Designing a nanobody against a Kocuria YokE-like PH domain-containing protein

The target is a YokE-like PH domain-containing protein from Kocuria: MREDLTAACRPLGVIQRVVLREQLRRAEVLLDPAETVQVLAPGWWRGRRTLVVVTTSRLLLVRRELGCSTRDQVTYPLRGIGTLRVQACPPEGVRFRVSVGLDLEEFSVTRHVGLVEHALRGARS

The starting nanobody, numbered sequentially along its chain, is: QVQLQESGGGLVQAGGSLRLSCAVSGINARTVSLYWYRQAPGKQRELVAIISLVGDIFYADSAKGRFTISRDNTKNTVYLQMDNLKPEDTAVYYCNARYQSDEYWGQGTQVTVSS

A model of the two together, with the target as the first chain:
């Protein structure tokens, strides 16, 4: 497993690493050798448990696959993200709404909220 | 109108302590994530600490074990307690917040640590 991915996993703790093990394996395959993982976060996207990954170049949303769908992940270049809104949504976590072109993407983050927000804002400036 | 105002900087000898304050007006500090950054002369601005809108805390490696971020919701203020200060901590310290689609910065407070 990539060193940056391994290092980013440690703060998640054992329980989250087990719960997200499928998403972690898929993220490793999706990651480009030229990018570096800044943060991993557990969350929710389109009603399913999701690994949120922010790298030096992309936002990745990797949810748990149910069935044979290959659309259980999405990636967005950070430079294409326009606005970022963040709203607490207890007890489920914090809702992130990001613009991508004319569309909006929405996901929730349950841990590492501030670091996800920082990584998304820092990459755009 | 959202405004952030840092205070509490100054000159201190190595090994000493300072507490920085970021007074927030125009919004409730608990509805946003608040960040401390610092910038030394000739260097890029770097993240020091985060307290998120849900209370998650992050420290950069340079701050771990020495700095403590906290929020007092009754004073609408975020603090950075800096202990065991070193000359390399010398910088202008800024607080930062996002509200809706906008980003807000304070004017900064100078911290100077003499050896």
């Amino acid at each position: 497993m990539r060193e940056d991915l391994t290092a980013a996993c440690r703060p998640l703790g054992v329980i989250q690493r087990v719960v997200l093990r499928e998403q972690l394996r898929r993220a490793e395959v999706l990651l480009d050798p030229a990018e570096t993982v800044q943060v991993l976060a557990p969350g929710w996207w389109r009603g399913r448990r999701t690994l949120v990954v922010v790298t030096t170049s992309r936002l990745l949303l990797v949810r748990r696959e149910l069935g044979c769908s290959t659309r259980d992940q999405v990636t967005y270049p950070l430079r294409g993200i326009g606005t970022l809104r963040v709203q607490a949504c207890p007890p489920e976590g914090v809702r992130f709404r990001v613009s991508v072109g004319l569309d909006l993407e929405e996901f929730s983050v349950t841990r590492h909220v501030g670091l996800v927000e920082h990584a998304l804002r820092g990459a755009r400036s | 109108q959202v405004q952030l105002q840092e205070s509490g900087g100054g000159l201190v000898q190595a090994g000493g302590s300072l507490r920085l304050s970021c007074a927030v007006s125009g919004i409730n500090a608990r509805t946003v994530s608040l960040y401390w950054y610092r910038q030394a002369p000739g260097k890029q601005r770097e993240l020091v600490a985060i307290i998120s809108l849900v209370g998650d805390i992050f420290y950069a490696d340079s701050a771990k074990g020495r700095f403590t971020i906290s929020r007092d919701n009754t004073k609408n203020t975020v603090y950075l307690q800096m202990d065991n200060l070193k000359p390399e901590d010398t910088a202008v310290y800024y607080c930062n917040a996002r509200y809706q689609s906008d980003e807000y910065w304070g004017q900064g407070t100078q911290v100077t640590v003499s050896s």

All structures and binding effects described here are computed, not measured.

The first variant is S101→N in the binder's CDR3, where serine only grazes target residues T83, L84 and R85. It ranks about the same, so the starting design remains the running best. Asparagine rests against the target's T83, a contact that apparently adds little.

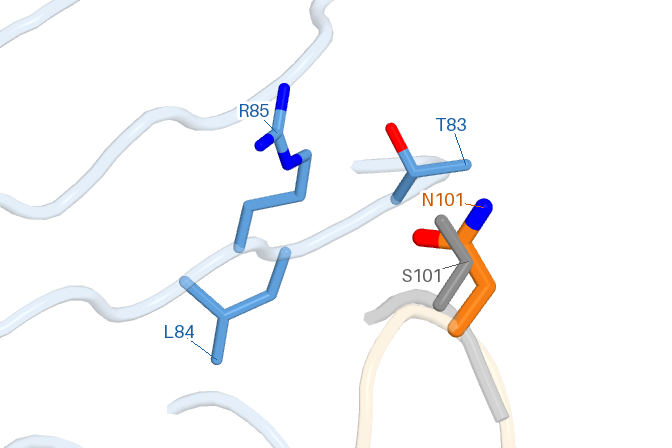
S101→N beside target T83, L84 and R85, with the old side chain gray, the new one orange and target residues blue. Dashes in these pictures mark polar contacts in a single prediction; the text goes by what most predictions agree on, which may be fewer bonds.

S33→Y replaces a CDR1 serine that hydrogen-bonds to E117 on a target helix. The calculation strongly disfavors it, and serine stays. No reliable binding pose emerges, possibly because the aromatic ring is too large for the space beside the helix.

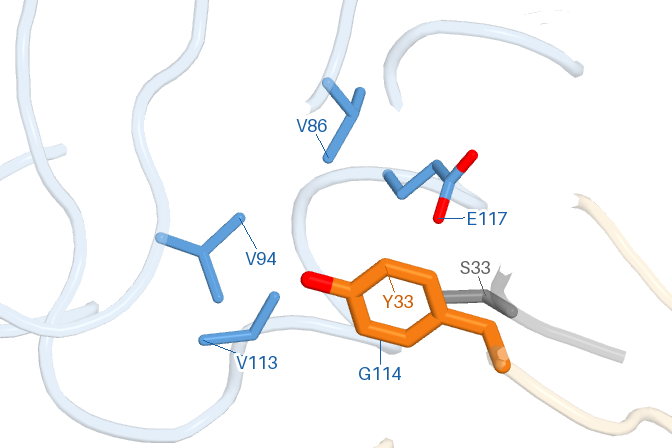
S33→Y with target V113, G114 and E117.

In CDR2, S52→T alters a serine lying against the target's V113. This variant ranks far worse and is dropped. The binder cannot be placed with confidence. Threonine adds only a methyl group, which suggests little room for branching here.

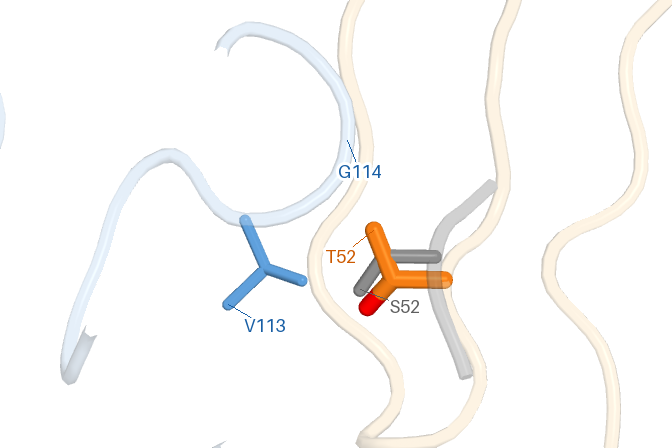
S52→T with target V113 and G114.

I50→E + F58→I + N96→Y changes three residues facing the helix. In CDR2, I50 touches the target's G114, L115 and H118, and F58 touches its L115; in CDR3, N96 hydrogen-bonds to its R121. The combination ranks far worse and is discarded. The complex is too uncertain to interpret. Putting a charge in place of nonpolar packing could be costly, but no single substitution can be blamed.

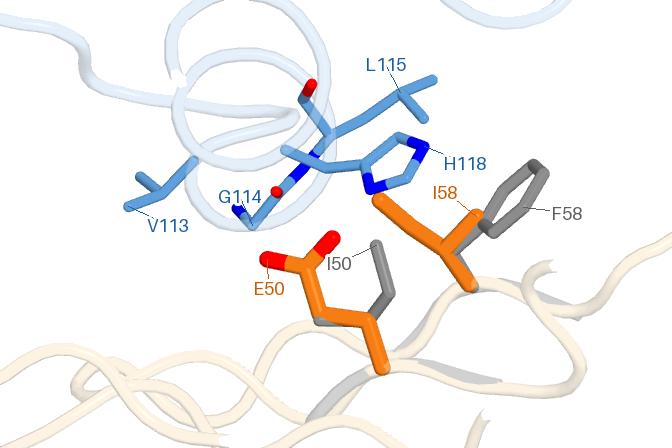
I50→E + F58→I laid onto the earlier pose, near target G114, L115 and H118.

Next comes Y35→K + S52→F + L53→S. The binder's Y35 hydrogen-bonds to the target's E117 and G114 backbone and lies against its E117, H118 and R121. In CDR2, S52 touches target V113, while L53 covers target strand residues V86, Q87, A88 and V94. The set is strongly disfavored, and none of it is kept. No dependable pose is found; lost hydrogen bonds, crowding and lost hydrophobic contact might each contribute.

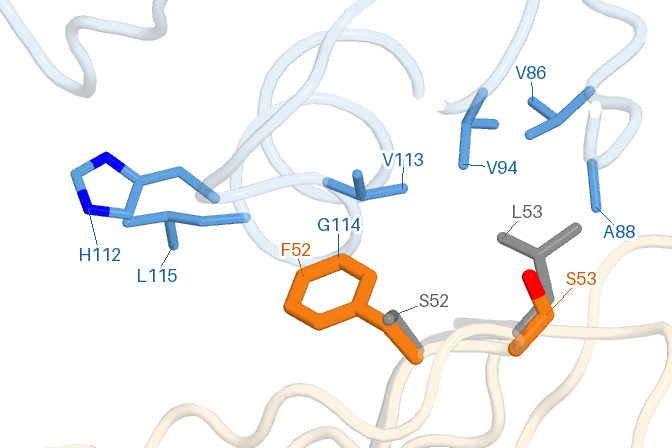
S52→F + L53→S laid onto the earlier pose, near target V86, A88, V94 and V113.

I50→F exchanges the isoleucine over target G114, L115 and H118 for an aromatic residue. It ranks far worse, so isoleucine remains. The binder's placement is uncertain, but since both side chains are hydrophobic, size or shape is the likelier problem.

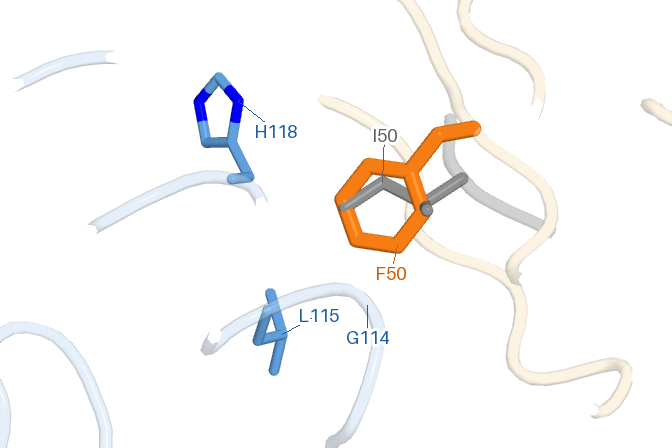
I50→F with target G114, L115 and H118.

S33→Y + R98→E + Q100→E alters the serine bonded to target E117 along with two CDR3 residues. R98 touches target R121 and sits near the positive charges of both it and target R124, while Q100 brushes target L84 and R85. The calculation strongly disfavors the trio, and it is set aside. There is no trustworthy pose. S33→Y alone is enough for such a drop, so the glutamates cannot be judged.

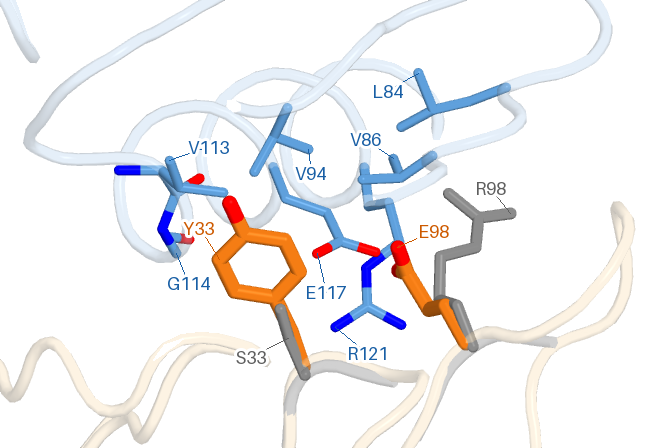
S33→Y + R98→E laid onto the earlier pose, near target L84, E117 and R121.

D56→S shortens a CDR2 aspartate that hydrogen-bonds to the target backbone at H112 and V113. The variant ranks far below the running best and is dropped. It yields no reliable complex, perhaps because serine lacks the reach and the carboxylate to hold that backbone.

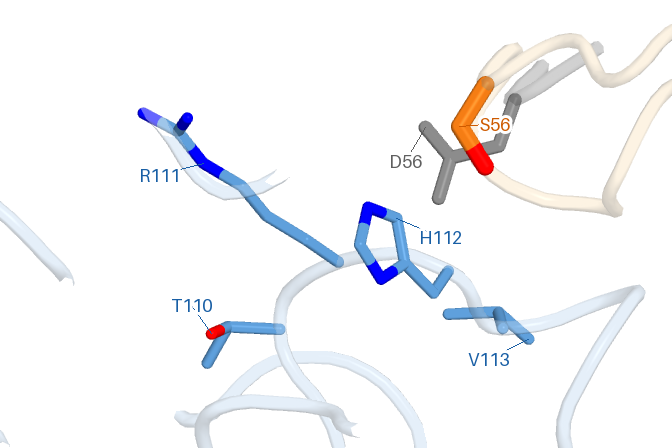
D56→S with target R111, H112 and V113.

D56→E lengthens the same backbone-binding aspartate by one carbon. This ranks better and becomes the running best. Glutamate keeps the hydrogen bonds to the target's H112 and V113 backbone and also lies along its R111 and H112. The extra reach seems to outweigh packing lost elsewhere, between binder Y35 and target E117 and between binder V54 and target V113.

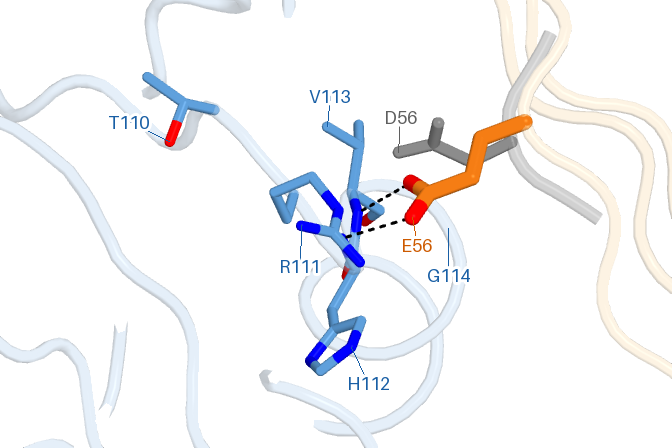
D56→E with target R111, H112 and V113.

With E56 in place, S33→N changes the serine bonded to target E117. The calculation favors it, and N33 joins the running best. Asparagine bonds to the same partner, so the contacts do not explain the gain. Its amide may offer better geometry without the bulk of tyrosine.

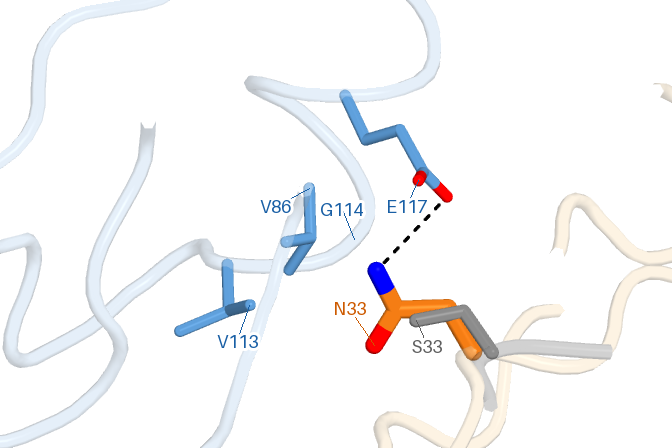
S33→N with target V113, G114 and E117.

S101→N is tried on this new background, where the serine hydrogen-bonds to the target's L84 backbone. The ranking hardly moves, and serine is retained. Asparagine preserves the bond and adds contact with target T83, suggesting that either small polar residue can serve.

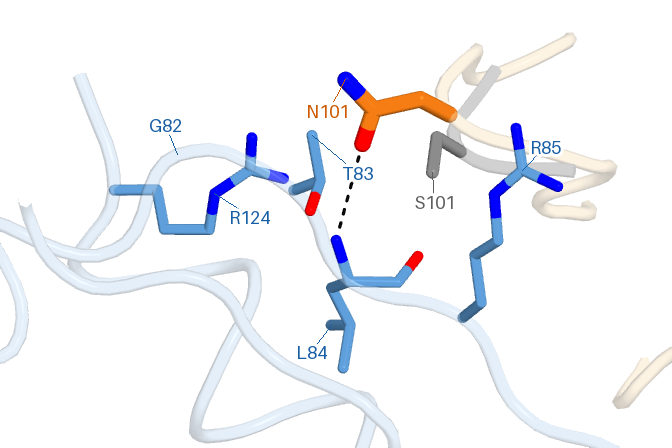
S101→N with target T83, L84 and R124.

S52→F, now on its own, replaces the serine against target V113. It is heavily disfavored, leaving the running best unchanged. No pose can be trusted. Together with the threonine result, this points to a tight spot that suits a very small side chain.

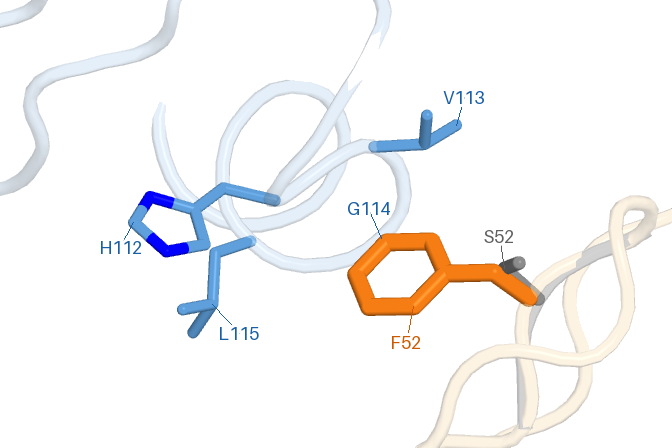
S52→F laid onto the earlier pose, near target H112, V113 and G114.

Y99→W enlarges a CDR3 residue that has no consistent contact with the target. The two designs rank about level, and tyrosine stays. Tryptophan finds no lasting partner either, which probably explains the indifference.

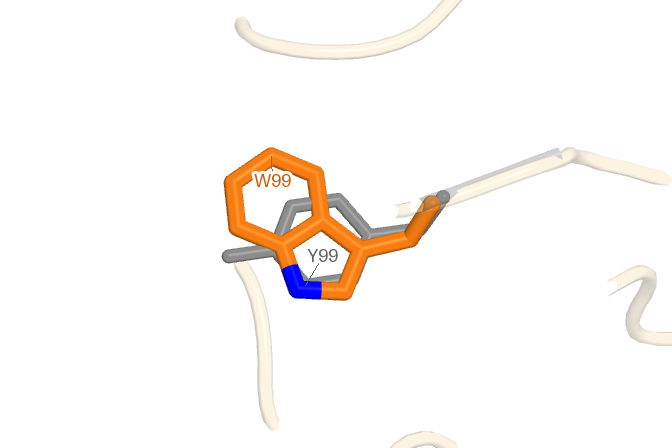
Y99→W, with no target residue close enough to be drawn.

I50→Y replaces the isoleucine that now rests on target G114 and L115. The variant ranks worse and is not kept. Tyrosine touches both residues and hydrogen-bonds to their backbone, but binder Y35 loses its packing against target H118. As with phenylalanine, a ring seems to fit poorly here, and new hydrogen bonds need not repay a disturbed neighbor.

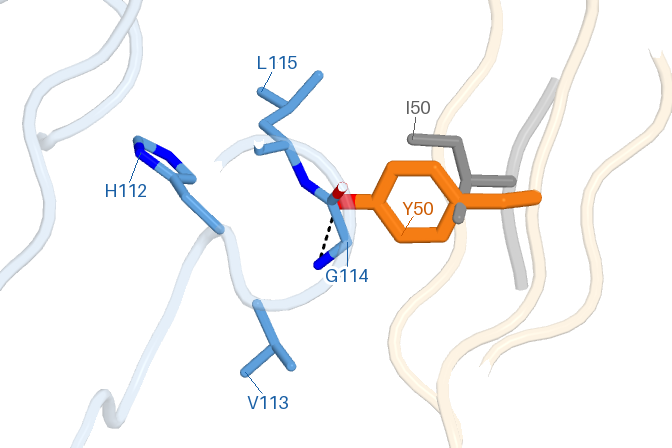
I50→Y with target G114 and L115.

Q100→D puts a negative charge where glutamine only skims the target's R85. The result is essentially a tie, so the running best stands. Aspartate forms a salt bridge with that arginine, but the attraction may be offset by the cost of drawing both charges away from water.

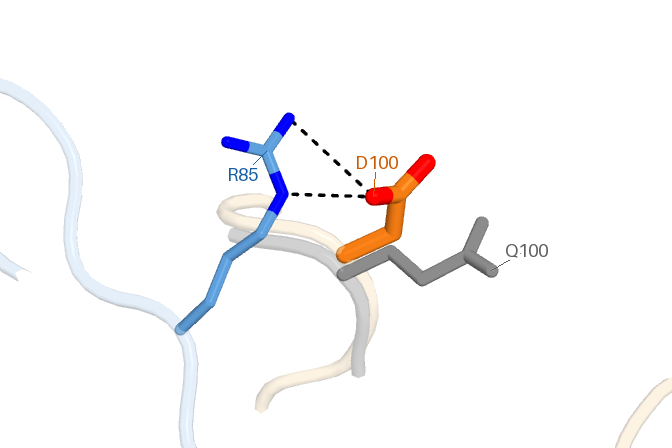
Q100→D with target R85.

L34→T + R98→F + Q100→D spans CDR1 and CDR3. L34 makes no consistent target contact, and Q100 skims target R85. R98 lies against target E117 and R121, with its charge close to target R121 and R124. This variant ranks better, and all three substitutions enter the running best.

F98 nestles against the target's L84, E117, R121 and R124, D100 forms a salt bridge with its R85, and T34 still has no steady partner. Binder N33 gains packing against target E117, and binder S101 gains a backbone-to-backbone hydrogen bond with target L84. Phenylalanine plausibly relieves charge repulsion while covering the nonpolar stems of the arginines. Q100→D alone changes little, but neither of the other substitutions is tested alone, so the credit belongs to the set.

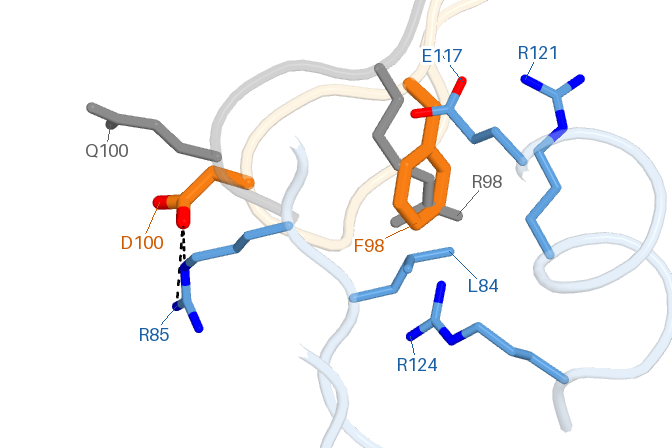
R98→F + Q100→D with target L84, R85, E117, R121 and R124.

F98→Y adds a hydroxyl to the ring that touches target L84, E117, R121 and R124. The calculation has no clear preference, and phenylalanine stays. Tyrosine retains only the target's E117 and R121 as partners. The binder also loses N33's packing against target E117, N96's hydrogen bond to target R121 and S101's backbone pairing with target L84. The contacts do not explain why the ranking holds.

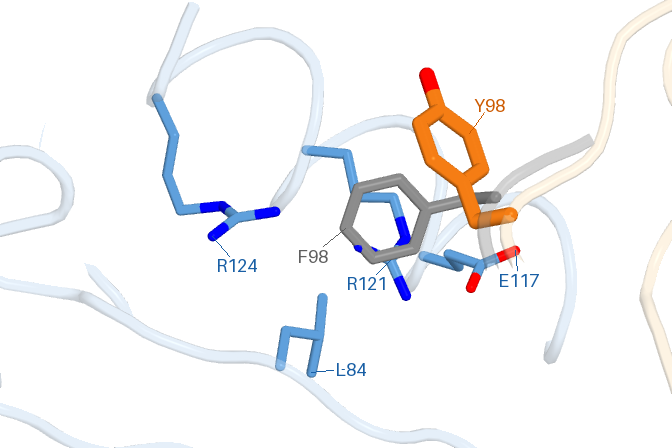
F98→Y with target L84, E117, R121 and R124.

The best design overall carries S33→N + L34→T + D56→E + R98→F + Q100→D. It ranks far better than the start, and its interface is predicted with confidence. Its sequence is: QVQLQESGGGLVQAGGSLRLSCAVSGINARTVNTYWYRQAPGKQRELVAIISLVGEIFYADSAKGRFTISRDNTKNTVYLQMDNLKPEDTAVYYCNAFYDSDEYWGQGTQVTVSS

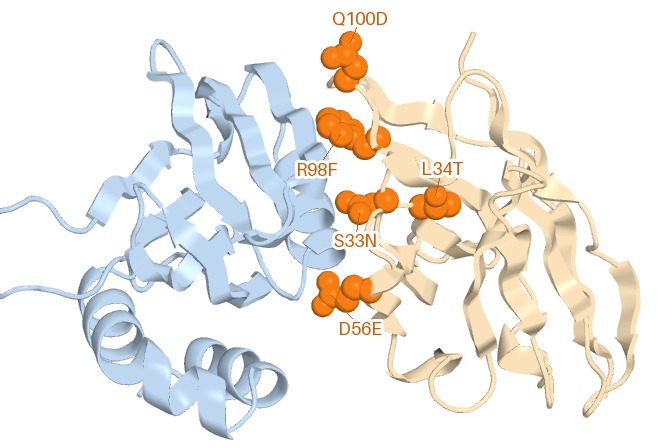
The final complex, with the target pale blue, the binder pale orange and the side chains that differ from the start as orange spheres.

The predictions favor a binder that covers the target helix from V113 to R121 with closely fitted side chains. The binder's N33 and Y35 hydrogen-bond to target E117, framework Y37 to target H118 and R121, and N96 to target R121. Its L47, I50 and F58 supply nonpolar contact along the helix, while L53 and V54 cover the neighboring strands. Several of these are never varied alone, so their roles rest on the modelled structure.

At binder position 56, the calculation prefers a long acidic side chain reaching the target backbone at H112 and V113. It favors a modest amide at 33, a small serine at 52 and an aliphatic isoleucine at 50. An uncharged aromatic at 98, facing the target's arginines, is favored in company with T34 and D100. Positions 99, 100 and 101 tolerate the single substitutions tried, with no clear gain. The predictions argue against aromatic rings at 33, 50 or 52, even a small branch at 52, and trimming the acid at 56 to serine.